# Substitutions in a nanobody against the RNF149 PA domain

The target is the PA domain of the human E3 ubiquitin-protein ligase RNF149: SSPKEGAHGLVGVPWAPGGDLEGCAPDTRFFVPEPGGRGAAPWVALVARGGCTFKDKVLVAARRNASAVVLYNEERYGNITLPMSHAGTGNIVVIMISYPKGREILELV

The starting nanobody is: QLQLVESGGGLVQAGGSMRLSCAASRNIDYYLIGWHRQAPGKQRELVAKILRRLIEYADSVKGRFTISRDNTKNTVYLQMNSLKVEDTAVYYCAAYPFSGSSNYWGQGTQVTVSS

Co-folded model of the target and the binder:
Amino acid sequence: SSPKEGAHGLVGVPWAPGGDLEGCAPDTRFFVPEPGGRGAAPWVALVARGGCTFKDKVLVAARRNASAVVLYNEERYGNITLPMSHAGTGNIVVIMISYPKGREILELV
Amino acid sequence: QLQLVESGGGLVQAGGSMRLSCAASRNIDYYLIGWHRQAPGKQRELVAKILRRLIEYADSVKGRFTISRDNTKNTVYLQMNSLKVEDTAVYYCAAYPFSGSSNYWGQGTQVTVSS
Repeated sequence: SSPKEGAHGLVGVPWAPGGDLEGCAPDTRFFVPEPGGRGAAPWVALVARGGCTFKDKVLVAARRNASAVVLYNEERYGNITLPMSHAGTGNIVVIMISYPKGREILELV
Repeated sequence: QLQLVESGGGLVQAGGSMRLSCAASRNIDYYLIGWHRQAPGKQRELVAKILRRLIEYADSVKGRFTISRDNTKNTVYLQMNSLKVEDTAVYYCAAYPFSGSSNYWGQGTQVTVSS
């Protein structure tokens, strides 16, 4: 089910054969909950820090038509948010959050 | 530092059922857990994976295998029904953290399906 589709949009999770959640491989696909059978709905990519640059992750997600990228920090940093980034990538928004916030978002999937 | 131990393998007749367990040394609530298998002379292949409520199966096992988890026991299960000789393999449990780069693997458990 997708109880959180309203103003937040759908959440997509990297769904690679090897199981990594960093969104770095150029051919990375995303598991995106179905929007109820009608047309495409906007969705945001939930992507882990690490493995490659933020720009790489944004490009991967954009190729799959994500509306935004939510980057979450590593568990070891606790509630510390990722450093702010001023660079957008074209028409896609990048949001940087802490590890616990990343887990909260995954729970909405 | 995450340890995984598979169990439940053995010999079973074709058409039979078997349940594998993957016990983790710590909470795996936010790990992607995959069951993989490797038959003699073949490449290791993904069989099933689970992250929270997200589940995917290999086409060869859809409808016959079910992955599940019991977070109170830090254990992931693979229920294998309608087993075929082709399912004979060493089955491995793998864990991929929600963050970080480390992948963790168990030592494997042998499943042998006799005709």

Numbering runs sequentially along each chain and follows no antibody scheme. Every structure, gain, loss and neutral result here is a computational estimate, not a measurement.

## The site

The target presents a hydrophobic surface around Trp15, Leu21 and Leu106, bordered by acidic residues including Glu22, Glu75 and Glu107. The nanobody's CDR2 gathers around target Trp15, using Lys49, Leu51, Leu54 and Glu56. Phe98 of CDR3 lodges between target Tyr72 and the helix spanning Tyr99 to Leu106, while Tyr30 of CDR1 hydrogen-bonds to target Glu107.

Each round modifies the template, the best nanobody so far, and is compared with it.

## Round 1: Glu56 to Asp, Ser99 to Gly, Ser102 to Thr

Together these substitutions are predicted to be beneficial, and the variant becomes the template. The shorter Asp56 still rests against target Trp15 but loses the hydrogen bond to it. Gly99 gives up serine's contacts with target Glu74 and Tyr99 and bonds backbone to backbone with Glu75, perhaps because glycine lets the loop approach more easily. Position 102 makes no lasting contact either way. This round alone cannot apportion the credit.

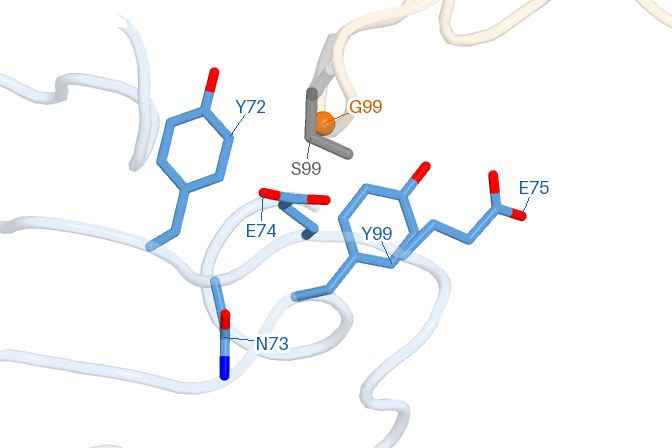
Ser99 to Gly beside target Glu74, Glu75 and Tyr99, with the old side chain gray, the new residue orange and the target blue. In every panel, a dashed line is a polar contact in that particular model; the text goes by what most predictions agree on, which may be fewer bonds.

## Round 2: Asp56 to Val

The variant ranks lower. Valine keeps the contact with target Trp15 and adds Phe31, but binder Leu32 leaves Trp15 and Gly19, and Lys49 loses its bond to the Trp15 backbone. A side chain branched so near the backbone may disturb the surrounding fit.

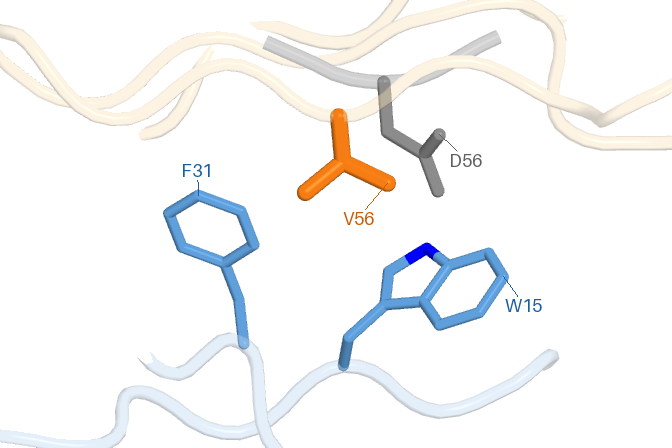
Asp56 to Val, with target Trp15 and Phe31.

## Round 3: Lys49 to Phe, Phe98 to Thr, Gly99 to His

Predicted binding is greatly reduced, and the model finds no reliable pose. In the template, Lys49 bonds to the backbone of target Trp15 and Gly18, Phe98 fills the space beside the helix, and Gly99 lies against Glu75. Losing the amine, shrinking the aromatic group or crowding the loop could each be responsible.

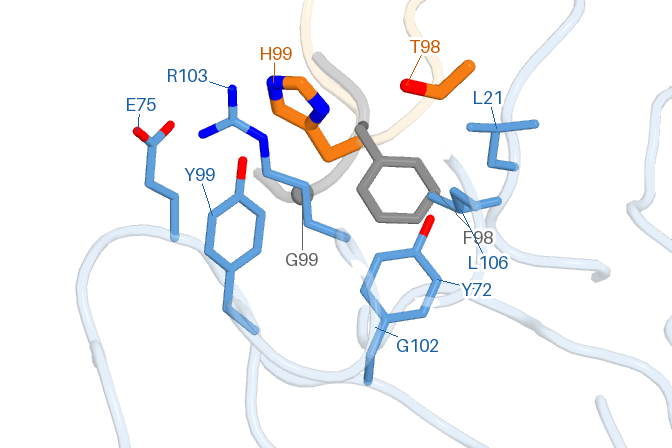
Phe98 to Thr and Gly99 to His, with target residues including Tyr72, Glu75 and Tyr99.

## Round 4: Arg52 to Gln

This substitution is predicted to be neutral, so the template keeps arginine. Both side chains lie against target Leu106, suggesting that this CDR2 contact depends more on their shared methylene groups than on charge.

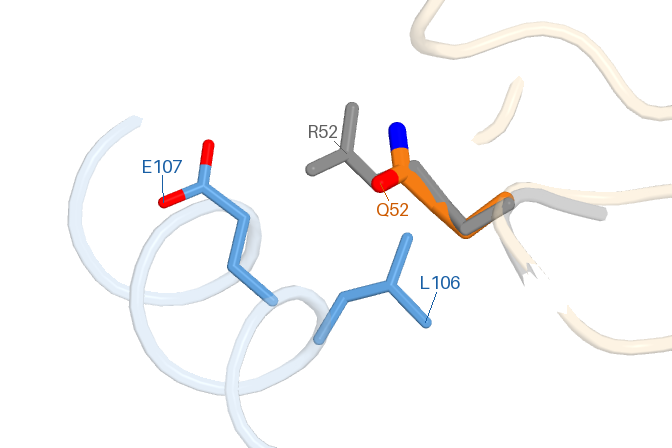
Arg52 to Gln, with target Leu106 and Glu107.

## Round 5: Asn103 to Thr

By the model, this variant is less likely to bind. Neither residue at this CDR3 position steadily touches the target. Hydrogen bonds rearrange around target Trp15 to Gly18, and binder Leu32 leaves Leu21, but the contacts offer no clear explanation.

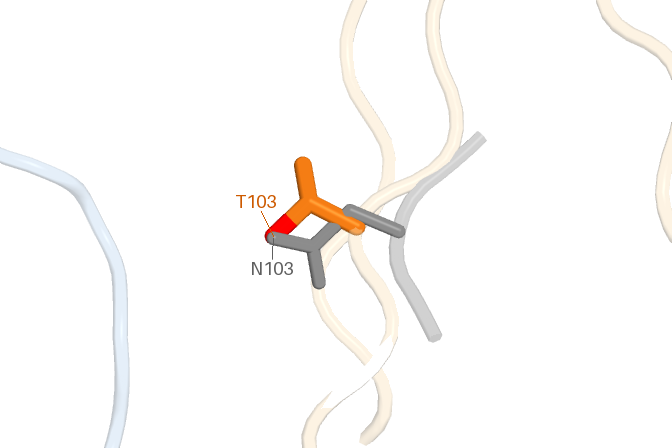
Asn103 to Thr, with no target residue near enough to draw.

## Round 6: Leu51 to Phe

The substitution is predicted to be deleterious. Leucine sits among target Trp15, Leu21 and Leu106; phenylalanine touches all three and Val13 too. Meanwhile, binder Leu32 loses Leu21 and Lys49 switches backbone partners. The ring may be too bulky for a space that leucine already fills.

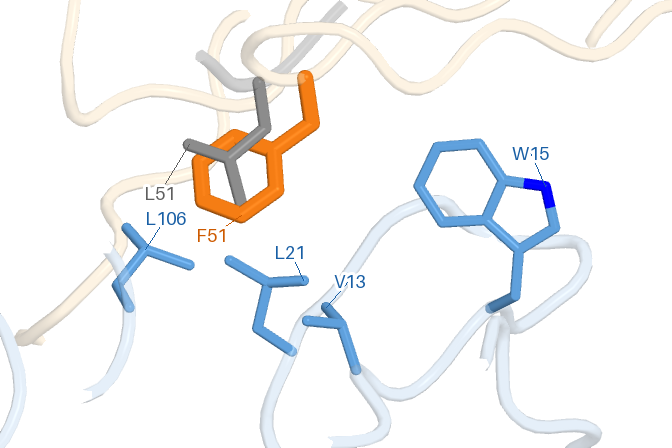
Leu51 to Phe among target Val13, Trp15, Leu21 and Leu106.

## Round 7: Asp29 to Arg, Ile55 to Thr, Gly99 to Ser

This combination ranks far lower. In CDR1, Arg29 forms a salt bridge with target Glu107 where aspartate had no steady partner. Position 55 stays peripheral, and Ser99 touches target Tyr99 while bonding to the Glu75 backbone. However, binder Tyr30 loses Leu106, and Leu32 loses Trp15 and Gly19. Looser CDR1 packing or the returning serine may outweigh the new charge pair.

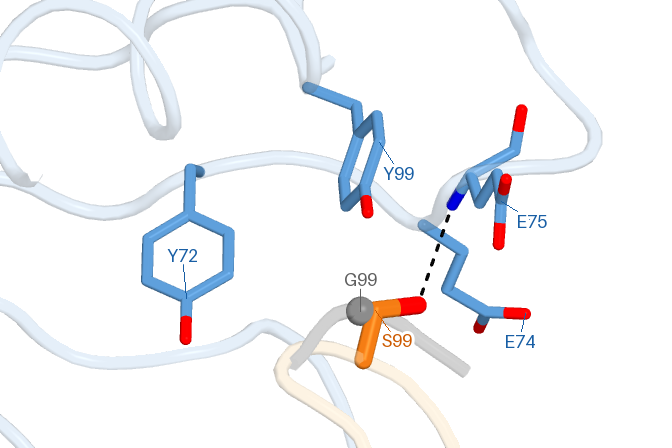
Gly99 to Ser, with target Tyr72, Glu74, Glu75 and Tyr99.

## Round 8: Lys49 to Glu, Leu54 to Tyr, Gly100 to His

The variant is much less likely to bind, by the model, and its placement is uncertain. Glutamate cannot replace lysine as a donor to target backbone carbonyls. Tyrosine may overfill Leu54's niche among target Val13, Trp15, Phe31 and Val109, and histidine adds bulk where Gly100 grazes Glu22 and Glu74. Their effects cannot be separated.

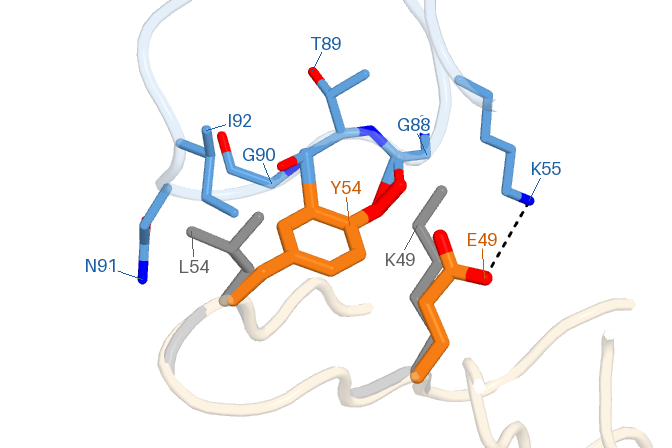
Leu54 to Tyr and Lys49 to Glu, with the old binder overlaid on the new pose near target Lys55 and Gly88 to Ile92.

## Round 9: Ile55 to Thr

Predicted binding is essentially unchanged, and isoleucine stays. Either residue only brushes target Trp15. This suggests that the drop in round 7 involves the other two substitutions.

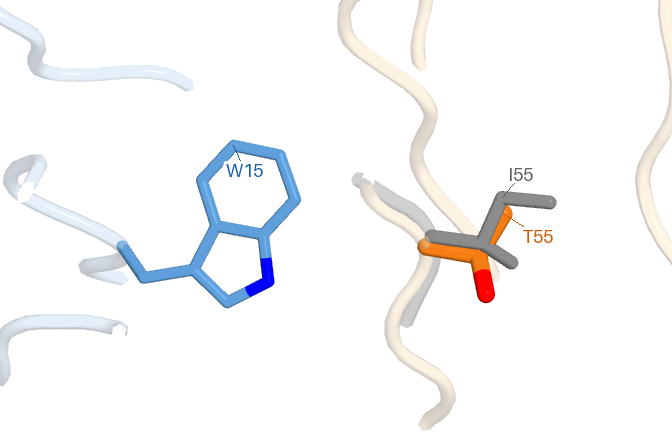
Ile55 to Thr beside target Trp15.

## Round 10: Pro97 to Leu

This single substitution is predicted to be strongly deleterious, leaving no dependable pose. Pro97 has only a glancing contact with target Leu21, so its value may be structural: its ring restricts the CDR3 backbone and could position the neighbouring Phe98.

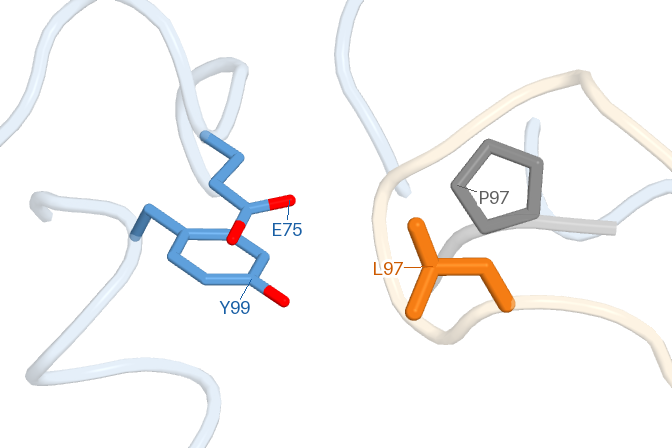
Pro97 to Leu, with target Glu75 and Tyr99.

## Round 11: Tyr96 to Arg

Predicted binding is improved, and Arg96 enters the template. Tyrosine at this CDR3 position hardly reaches target Gly19, whereas arginine lies along Leu21 and forms a salt bridge with Glu22. Its aliphatic stem and positive tip appear to suit a hydrophobic patch with an acidic rim, although a few packing contacts disappear elsewhere.

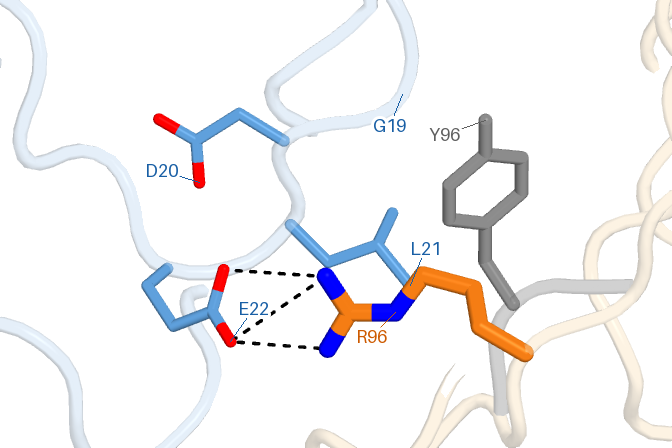
Tyr96 to Arg beside target Gly19, Asp20, Leu21 and Glu22.

## Round 12: Asp56 to Leu

The variant ranks higher and becomes the template. Aspartate contacts only target Trp15; leucine also covers Ala16 and Pro17, and binder framework residue Leu46 joins it against Pro17. A nonpolar side chain probably suits this stretch better than a carboxylate. Since valine ranks lower in round 2, albeit on an earlier template, reach and shape seem to matter too.

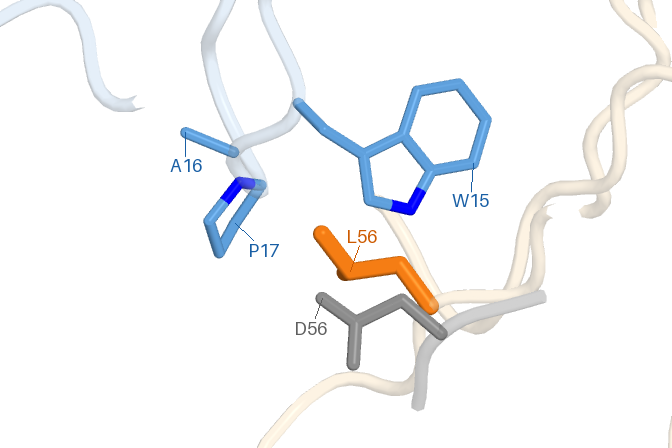
Asp56 to Leu, with target Trp15, Ala16 and Pro17.

## Round 13: Leu56 to Glu, Arg96 to Tyr, Gly99 to Ser

Restoring these three starting residues sharply reduces predicted binding. Glu56 hydrogen-bonds to target Trp15 but leaves Ala16 and Pro17. Tyr96 exchanges Leu21 and the Glu22 salt bridge for Gly18 and Gly19, while Ser99 again touches Glu74 and Tyr99. Binder Arg52 also loses a salt bridge that it makes with Glu107 in the template. The regained hydrogen bonds apparently fail to offset the lost packing and charge pairs.

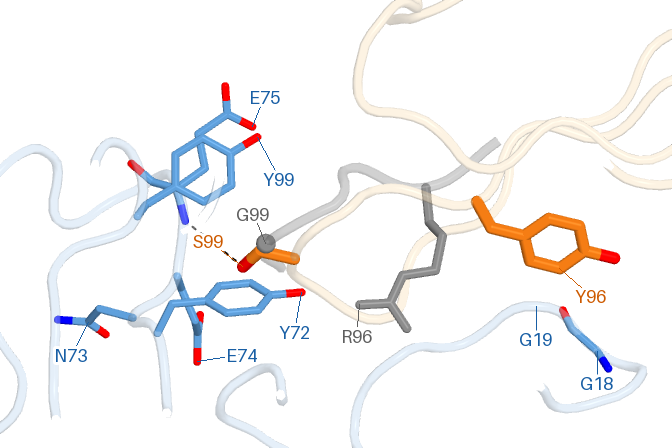
Gly99 to Ser and Arg96 to Tyr, with target residues including Gly18, Gly19, Glu75 and Tyr99.

## Round 14: Ile50 to Tyr, Arg52 to Asp, Ile55 to Phe

This CDR2 variant ranks far lower, with no trustworthy pose. Asp52 puts a negative charge where arginine pairs with target Glu107, so repulsion is plausible. The two aromatic rings could also distort the loop near target Trp15, which Ile50 skims and the Ile55 backbone hydrogen-bonds in the template.

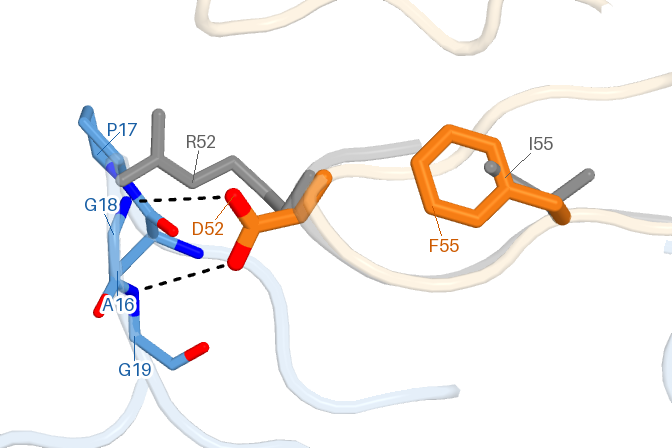
Arg52 to Asp and Ile55 to Phe, with the old binder overlaid on the new pose near target Ala16 to Gly19.

## The final design

The best design comes from round 12 and ranks far higher than the start, with a confidently predicted interface. It carries Glu56 to Leu, Tyr96 to Arg, Ser99 to Gly and Ser102 to Thr.

Its sequence is: QLQLVESGGGLVQAGGSMRLSCAASRNIDYYLIGWHRQAPGKQRELVAKILRRLILYADSVKGRFTISRDNTKNTVYLQMNSLKVEDTAVYYCAARPFGGSTNYWGQGTQVTVSS

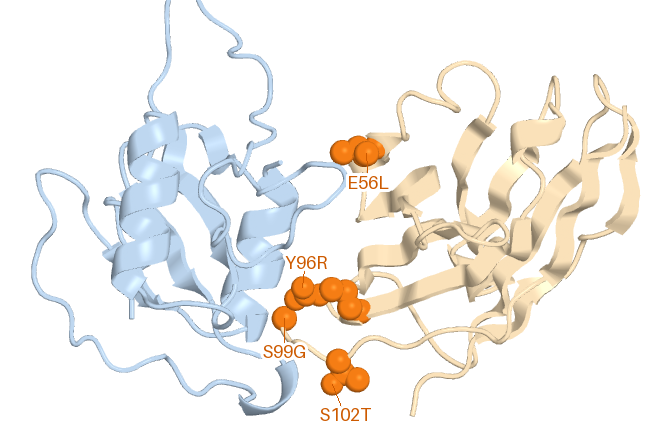
The final complex, with the target pale blue, the binder pale orange and side chains that differ from the start as orange spheres.

## What the target wants

The predictions favor nonpolar coverage of target Trp15 and its surroundings by leucines at binder positions 32, 51, 54 and 56, with Lys49 donating a hydrogen bond to the nearby target backbone. Binder Phe98 and Tyr30 supply aromatic packing against the helix, while Arg96 and Arg52 meet target Glu22 and Glu107. Single substitutions support Leu51, Leu56, Arg96 and Pro97; the cases for Lys49, Leu54, Phe98 and a compact Gly99 rest on combined changes. Gln52 and Thr55 are tolerated where tested alone.

The predictions argue against valine at 56, phenylalanine at 51 and, less certainly, acidic residues at 49 or 52. They also favor keeping Pro97 and Asn103, even though neither makes much contact with the target.